# Side-chain substitutions in a minibinder against 3-hydroxyacyl-[acyl-carrier-protein] dehydratase

The target is a Hyphomicrobiales 3-hydroxyacyl-[acyl-carrier-protein] dehydratase: MRPEVFKMIDRVVAIDPSLQKIHCQGMVPEESSIFEGHFPGYPIMPGVLLIEAMAQTTGWLVLARNRFEKMPFLATVKEAKLRTFVLPGQNLDLYSEILHEGSGFVVAKTNATLEGKPICSAELTFRVLPWPEGKMKPVVMKVAEYVSFPLADFADA

The starting design is a 67-residue minibinder: GFSDLYDGELFKGLYPFFSRQIISYVVEQNESEEVYELARELEEAVYDEGDYKRAMELFQKILDFAQ

Folding the sequences together gives this model.
Amino acid sequence: MRPEVFKMIDRVVAIDPSLQKIHCQGMVPEESSIFEGHFPGYPIMPGVLLIEAMAQTTGWLVLARNRFEKMPFLATVKEAKLRTFVLPGQNLDLYSEILHEGSGFVVAKTNATLEGKPICSAELTFRVLPWPEGKMKPVVMKVAEYVSFPLADFADA
Amino acid sequence: GFSDLYDGELFKGLYPFFSRQIISYVVEQNESEEVYELARELEEAVYDEGDYKRAMELFQKILDFAQ
Repeated sequence: MRPEVFKMIDRVVAIDPSLQKIHCQGMVPEESSIFEGHFPGYPIMPGVLLIEAMAQTTGWLVLARNRFEKMPFLATVKEAKLRTFVLPGQNLDLYSEILHEGSGFVVAKTNATLEGKPICSAELTFRVLPWPEGKMKPVVMKVAEYVSFPLADFADA
Repeated sequence: GFSDLYDGELFKGLYPFFSRQIISYVVEQNESEEVYELARELEEAVYDEGDYKRAMELFQKILDFAQ
């Protein structure tokens, strides 16, 4: 019996050379516990999970900018808007652009689209903090490989 | 470790960022009933209970399976 763990981001498609913008993709599963009770006969991806997908997308950009030296934490979500329902089997395009970075905080505007149509948007603020000791950073580095993060551009600088 | 530096409030900020990615990675690499059960319990702690302290403790147990 295989439990379904929805990972949200399947791949990092591109990070612009100025490290201001990122594009990720994520497949919404056909079947998943994320649809339980939401809603019977009408499975719709919960809006909180769309915010989480944009947060993961932004997190990769923050890691690129600080060369994996510090770990990002989502601090606030502002101006969240959901424009279109997201259904099982749809492939999300996720975008984030840095608006401001300073004093251990990063502010980004984010949005998601389905085949170019707006889905949702939000402004996210992250704190950056030291990595904990142990396996967290090594595991995140492995996840980066798994989602095709361009590690060669950010390792060994 | 992880619990020495962070509390449940900080884990609340971490969970949306990478927790699903890390959990999915560890689950896929291990294929053990224990890891699947921990992942399920963690989702319940976050989405059913809002108990980020318990979620953080479960997350550490999942990380212990990572290679």

The binder's first helix lies across a largely hydrophobic site that includes target Trp60, Met71 to Leu74, Phe126 and Met136, bordered by target Lys7 and Glu52. Its N-terminal loop rests on target Pro132, and its third helix meets target Lys135 and Met136. All structures and binding effects here are computed estimates, untested by experiment. Each mutant derives from the best design so far, called the reference.

(1) Versus the reference, Phe2 to His with Glu28 to Lys is predicted to bind about equally well. His2 leaves target Pro132. Lys28 keeps the hydrogen bond to target Tyr146 but brings a like charge near target Lys7. Both substitutions appear tolerated, though neither is retained.

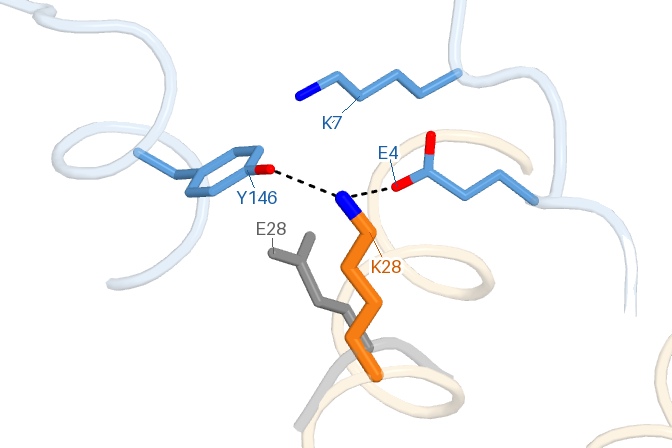
Glu28 to Lys near target Glu4, Lys7 and Tyr146, with the old side chain gray, the new one orange and target residues blue. These views use one predicted model apiece and draw its polar contacts as dashes; the text goes by what most predictions agree on, which may be fewer bonds.

(2) The mutant combining Gly13 to Phe and Phe18 to Glu is predicted to be the weaker binder. Position 13 loses its backbone hydrogen bond to target Leu74, and position 18 its packing against target Trp60, Leu63 and Val140. A carboxylate probably suits this hydrophobic patch poorly, although either substitution could be responsible.

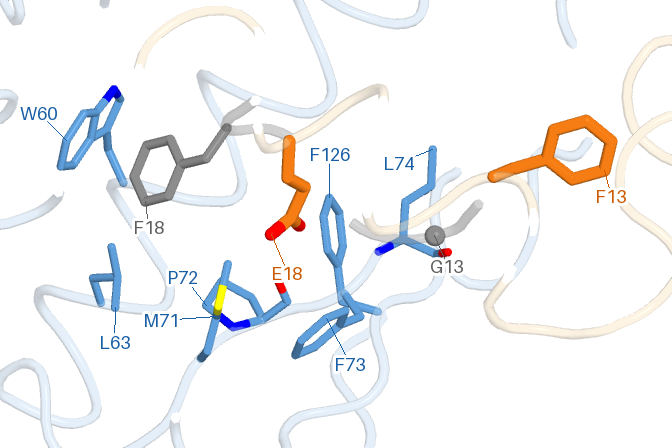
Phe18 to Glu and Gly13 to Phe, with target Trp60, Leu63 and Met71 to Leu74.

(3) With Asp7 to Ser and Leu42 to Phe, modelled affinity sinks below the reference. Neither position contacts the target steadily, before or after. The binder shifts, however, and its Phe2 and Tyr6 leave target Pro132, suggesting an indirect effect.

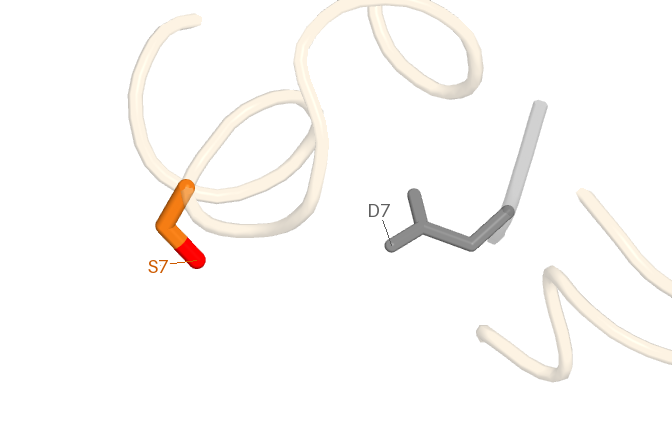
Asp7 to Ser, with the old binder laid onto the new pose and no target residue close enough to draw.

(4) Leu10 to Glu, Phe17 to Val and Phe18 to Leu give a binder predicted to be about as tight as the reference, which stands. In a shifted pose, Val17 reaches target Phe73 and Leu74, while Leu18 keeps target Trp60 and Val140. Glu10 loses target Leu129 and the binder's loop leaves target Pro132, so gains and losses may cancel.

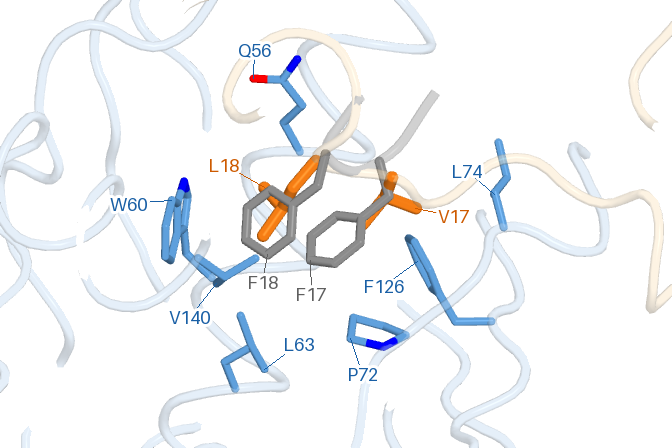
Phe17 to Val and Phe18 to Leu, with target Trp60, Pro72, Leu74, Phe126 and Val140.

(5) Versus the reference, Ile23 to Ala with Asp64 to Lys is expected to bind worse. Ala23 gives up a marginal contact with target Val5. Lys64 loses the backbone hydrogen bond to target Lys135, possibly through charge repulsion. The pose also moves, breaking the bond between binder Gly13 and target Leu74.

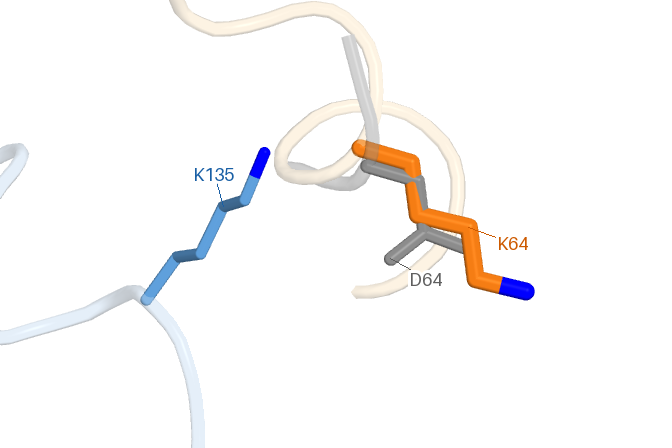
Asp64 to Lys beside target Lys135.

(6) The mutant combining Leu5 to Gln and Phe18 to Leu is predicted to be the stronger binder, and becomes the reference. Gln5 stays against target Pro132 and adds a hydrogen bond to the backbone of target Glu133, which a leucine side chain cannot make. Leu18 preserves hydrophobic contact with target Trp60 and Val140, and binder Gln21 gains a hydrogen bond to that tryptophan. The two contributions cannot be separated.

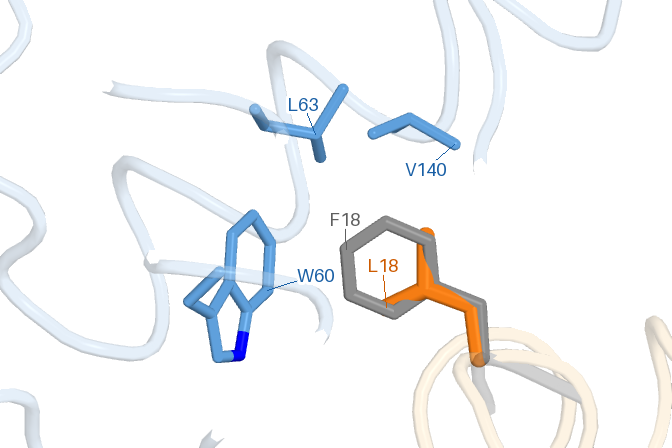
Phe18 to Leu, with target Trp60, Leu63 and Val140.

(7) With Phe2 to Leu, Leu10 to Glu and Glu31 to Gly, computed affinity falls below the reference. Position 2 releases target Pro132 and Met136, and position 10 releases target Phe73 and Leu129, while position 31 stays out of contact. The pose shifts and binder Gln5 detaches too, suggesting a loosened N-terminal loop.

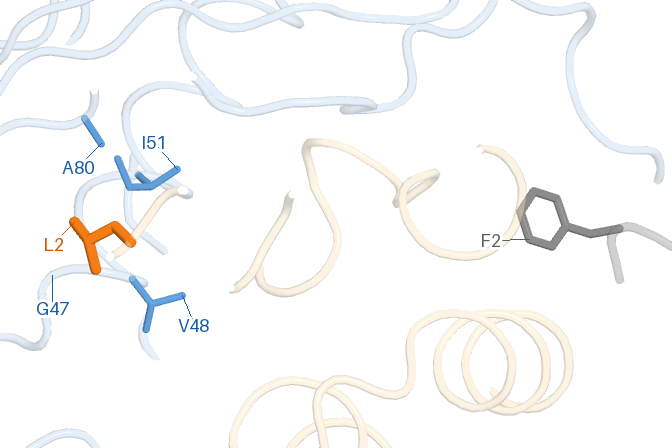
Phe2 to Leu, with the old binder laid onto the new pose, near target Gly47, Val48, Ile51 and Ala80.

(8) Ile22 to Val and Glu33 to Phe yield a binder modelled as roughly as tight as the reference, and are not kept. Val22 retains target Val139 and adds target Met136, so a smaller branched side chain seems sufficient. Position 33, in the second helix, has no stable contact in either form.

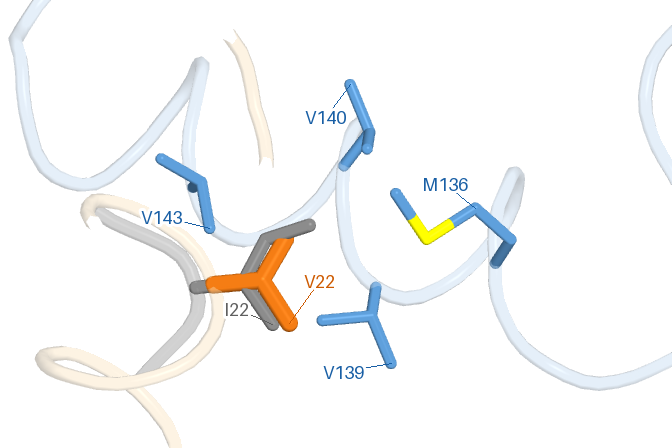
Ile22 to Val, with target Met136, Val139, Val140 and Val143.

(9) Versus the reference, Ser24 to Ala with Glu31 to Gly is predicted to bind similarly. Ala24 touches target Val5 and Lys7 as serine does, suggesting that the hydroxyl is dispensable, and Gly31 remains off the interface. The reference is unchanged.

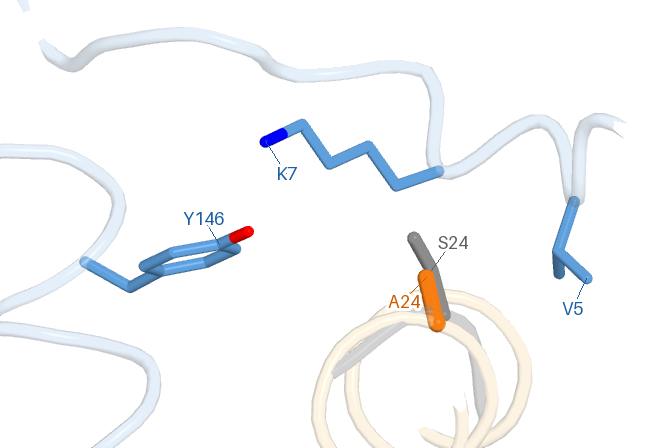
Ser24 to Ala, with target Val5, Lys7 and Tyr146.

(10) The mutant carrying Tyr25 to Gln, Glu28 to Lys and Asp64 to Gln is expected to be the weaker binder. Without its ring, position 25 loses target Lys142 and Val143. Lys28 sits near target Lys7 and no longer bonds to target Tyr146, whereas Gln64 keeps its backbone bond. Since mutant 1 tolerates Lys28, lost aromatic packing is a plausible cause.

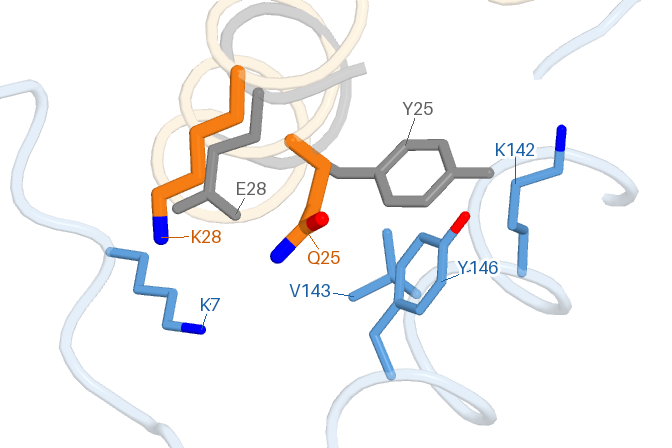
Tyr25 to Gln and Glu28 to Lys, with target Lys7, Lys142, Val143 and Tyr146.

(11) With Ser32 to Phe and Ala39 to Thr, predicted affinity drops below the reference. Phe32 finds no partner, and Thr39 only grazes target Val5. Hydrogen bonds from binder Tyr6 to target Pro130 and binder Gln21 to target Trp60 disappear, for reasons the local contacts do not reveal.

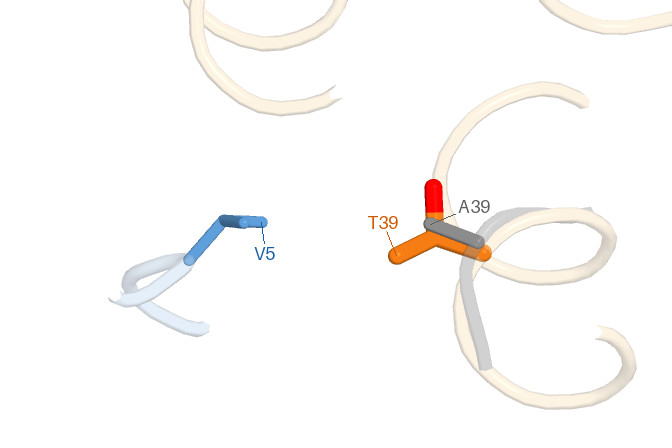
Ala39 to Thr beside target Val5.

(12) Glu28 to Lys and Gln67 to Val produce a binder computed to be about as tight as the reference, which remains. Lys28 trades the bond to target Tyr146 for proximity to target Lys7, and Val67 loses a faint contact with target Lys142. These peripheral interactions seem to matter little.

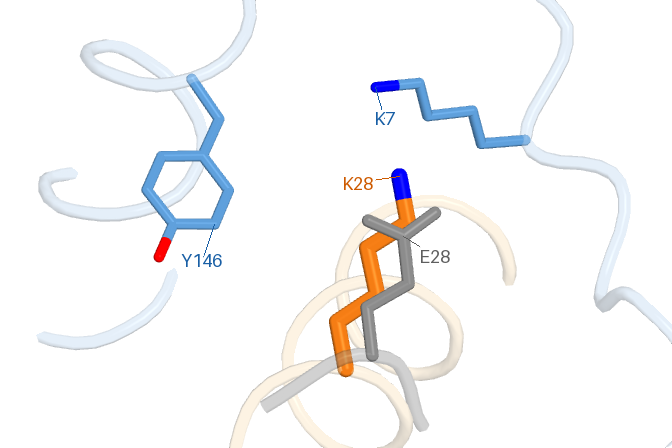
Glu28 to Lys, with target Lys7 and Tyr146.

(13) Versus the reference, the combination of Gly13 to Ala, Phe17 to Val and Ile22 to Val is predicted to bind far better, and all three are carried forward. Ala13 keeps the backbone bond to target Leu74 and adds packing against target Phe73. Val17 leaves target Gln56, Gly59 and Leu63 for the target's strand residues Phe73, Leu74 and Phe126, while Val22 adds target Met136. Small hydrophobic side chains may seat the helix more snugly against the strands, though no substitution is tested alone.

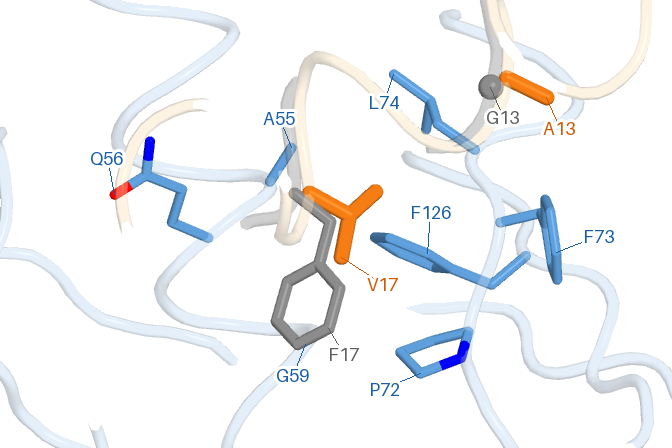
Phe17 to Val and Gly13 to Ala, with target Gln56, Gly59, Pro72 to Leu74 and Phe126.

(14) The mutant combining Tyr15 to Ala and Gln67 to Asn is predicted to be much the weaker binder. Asn67 gains a backbone hydrogen bond to target Lys142, but the pose changes and binder Phe2 and Gln5 leave target Pro132. Tyr15 only brushes target Glu52, so its ring may instead support the binder's own structure.

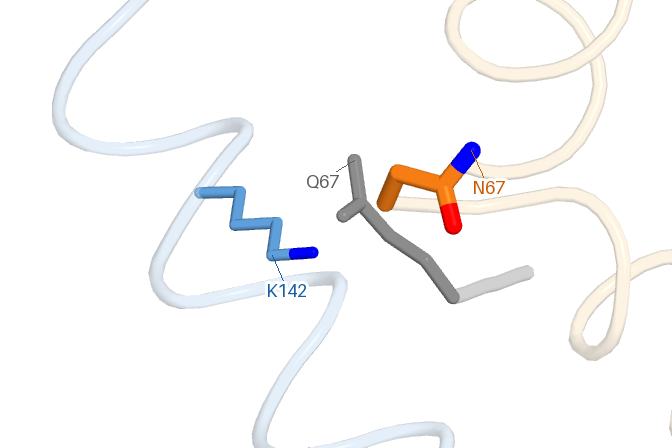
Gln67 to Asn beside target Lys142.

(15) With Glu43 to Asp and binder Leu63 to Tyr, modelled affinity sinks far below the reference. Position 43 has no lasting contact either way. Tyr63 adds packing and hydrogen bonds to the backbone of target Lys135 and Met136, yet binder Tyr6 loses target Met71 and Pro130. Accommodating the larger ring may cost more elsewhere than it gains locally.

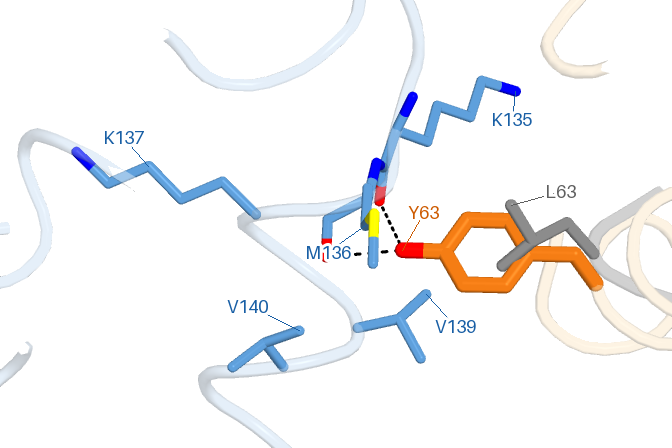
Binder Leu63 to Tyr, with target Lys135, Met136 and Val139.

(16) Gln21 to Tyr and Val22 to Met give a binder expected to be far looser than the reference. Tyr21 still bonds to target Trp60 but lacks the glutamine's hydrogen bonds to the backbone of target Lys7 and Ile9. Met22 reaches target Val140, while binder Leu18 loses target Met136. Lost polar bonds and crowding are both plausible causes.

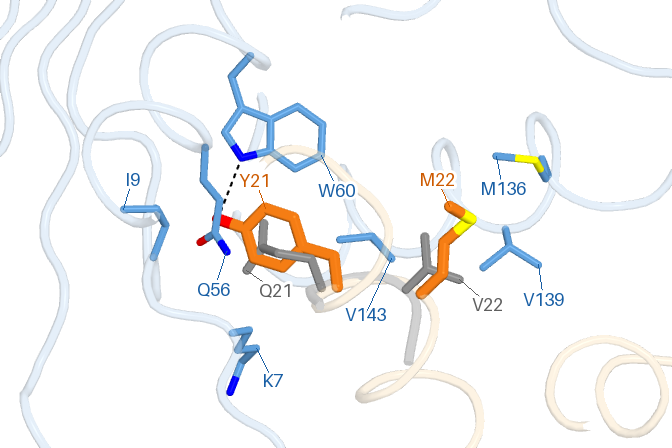
Gln21 to Tyr and Val22 to Met, with target Lys7, Ile9, Trp60, Met136 and Val139.

(17) Versus the reference, Leu10 to Glu with Ser24 to Ala is predicted to bind better, and both are retained. Glu10 gives up target Leu129 and only skims target Phe73, while Ala24 stays against target Lys7. Binder Tyr6 picks up target Leu129, and binder Phe2 regains target Met136. This repacking may help, but the contacts offer no clear explanation, and neither substitution accompanies a gain in earlier mutants.

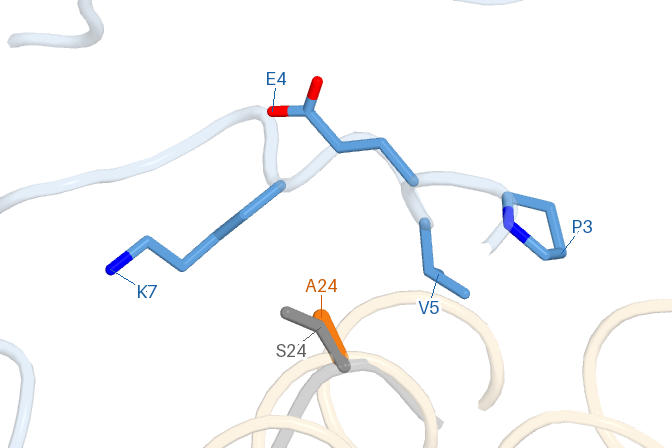
Ser24 to Ala, with target Pro3, Glu4, Val5 and Lys7.

(18) With Ala13 to Val, Glu33 to Asp and Tyr47 to Gly, computed affinity falls far below the reference. Val13 loses target Phe73 and the backbone bond to target Leu74, and Gly47 drops light contacts with target Leu49 and Glu52. In the shifted pose, a new salt bridge from Asp33 to target Arg2 evidently does not compensate. As in mutant 2, position 13 may lack room for bulk.

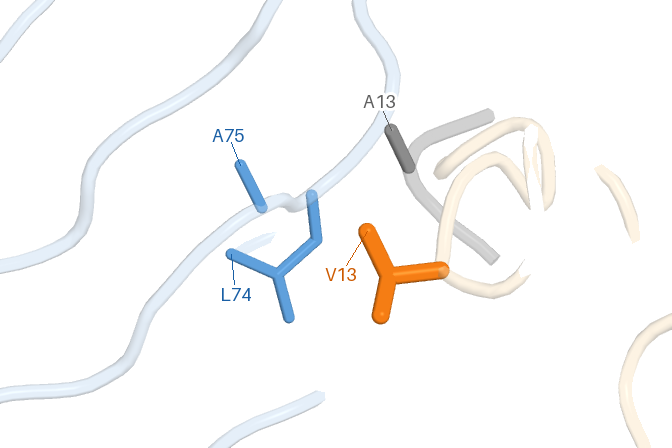
Ala13 to Val, with the old binder laid onto the new pose, near target Leu74 and Ala75.

(19) The mutant combining Phe2 to Leu and Gln21 to Leu is predicted to be a far weaker binder than the reference. Leu2 holds target Pro132 but loses target Met136. Leu21 adds packing against target Lys7 and Val143, yet cannot hydrogen-bond to target Trp60. Together with mutant 16, this suggests a preference for glutamine, although Leu2 may share the blame.

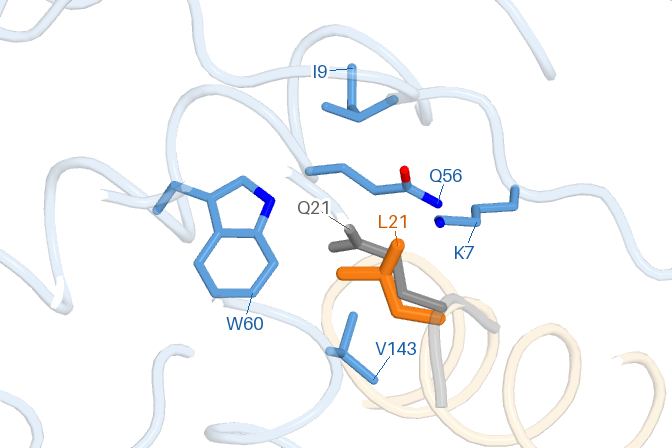
Gln21 to Leu, with target Lys7, Ile9, Gln56, Trp60 and Val143.

The best design overall is mutant 17, predicted to bind far better than the start: GFSDQYDGEEFKALYPVLSRQVIAYVVEQNESEEVYELARELEEAVYDEGDYKRAMELFQKILDFAQ

It carries Leu5 to Gln, Leu10 to Glu, Gly13 to Ala, Phe17 to Val, Phe18 to Leu, Ile22 to Val and Ser24 to Ala, and its interface is modelled with confidence.

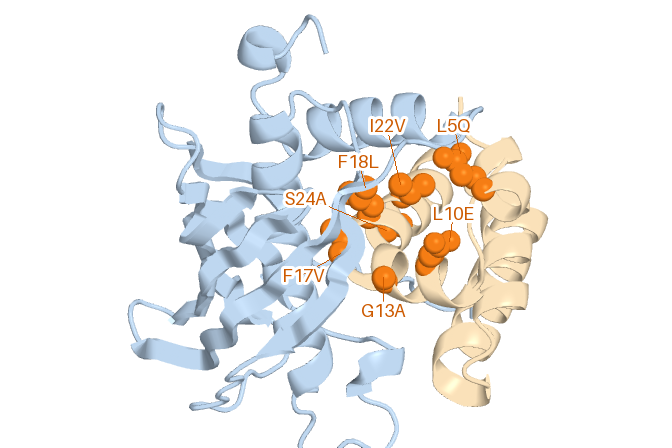
The final complex, with the target pale blue, the binder pale orange and side chains that differ from the start as orange spheres.

Because substitutions always come in groups, preferences at single positions are inferences. The predictions favor compact hydrophobic side chains on the binder's first helix: Ala13 and Val17 against the target strand around Leu74, and Leu18 and Val22 against target Met136. Around this core, they favor glutamine at 21, bonded to target Trp60, and an aromatic ring at 25, against target Lys142 and Val143. Binder Arg20, never varied, pairs with target Glu52. On the flanks, the favored designs keep binder Phe2, Gln5 and Tyr6 along target Leu129 to Pro132, and binder Leu63 against target Met136.

The predictions disfavor mutants with anything tried larger than alanine at 13, a negative charge at 18, larger residues at 22 or 63, lysine at 64, or truncation of Tyr15 or Tyr47. Extra local contacts seem to help little when the N-terminal loop or the backbone bond to target Leu74 is dislodged.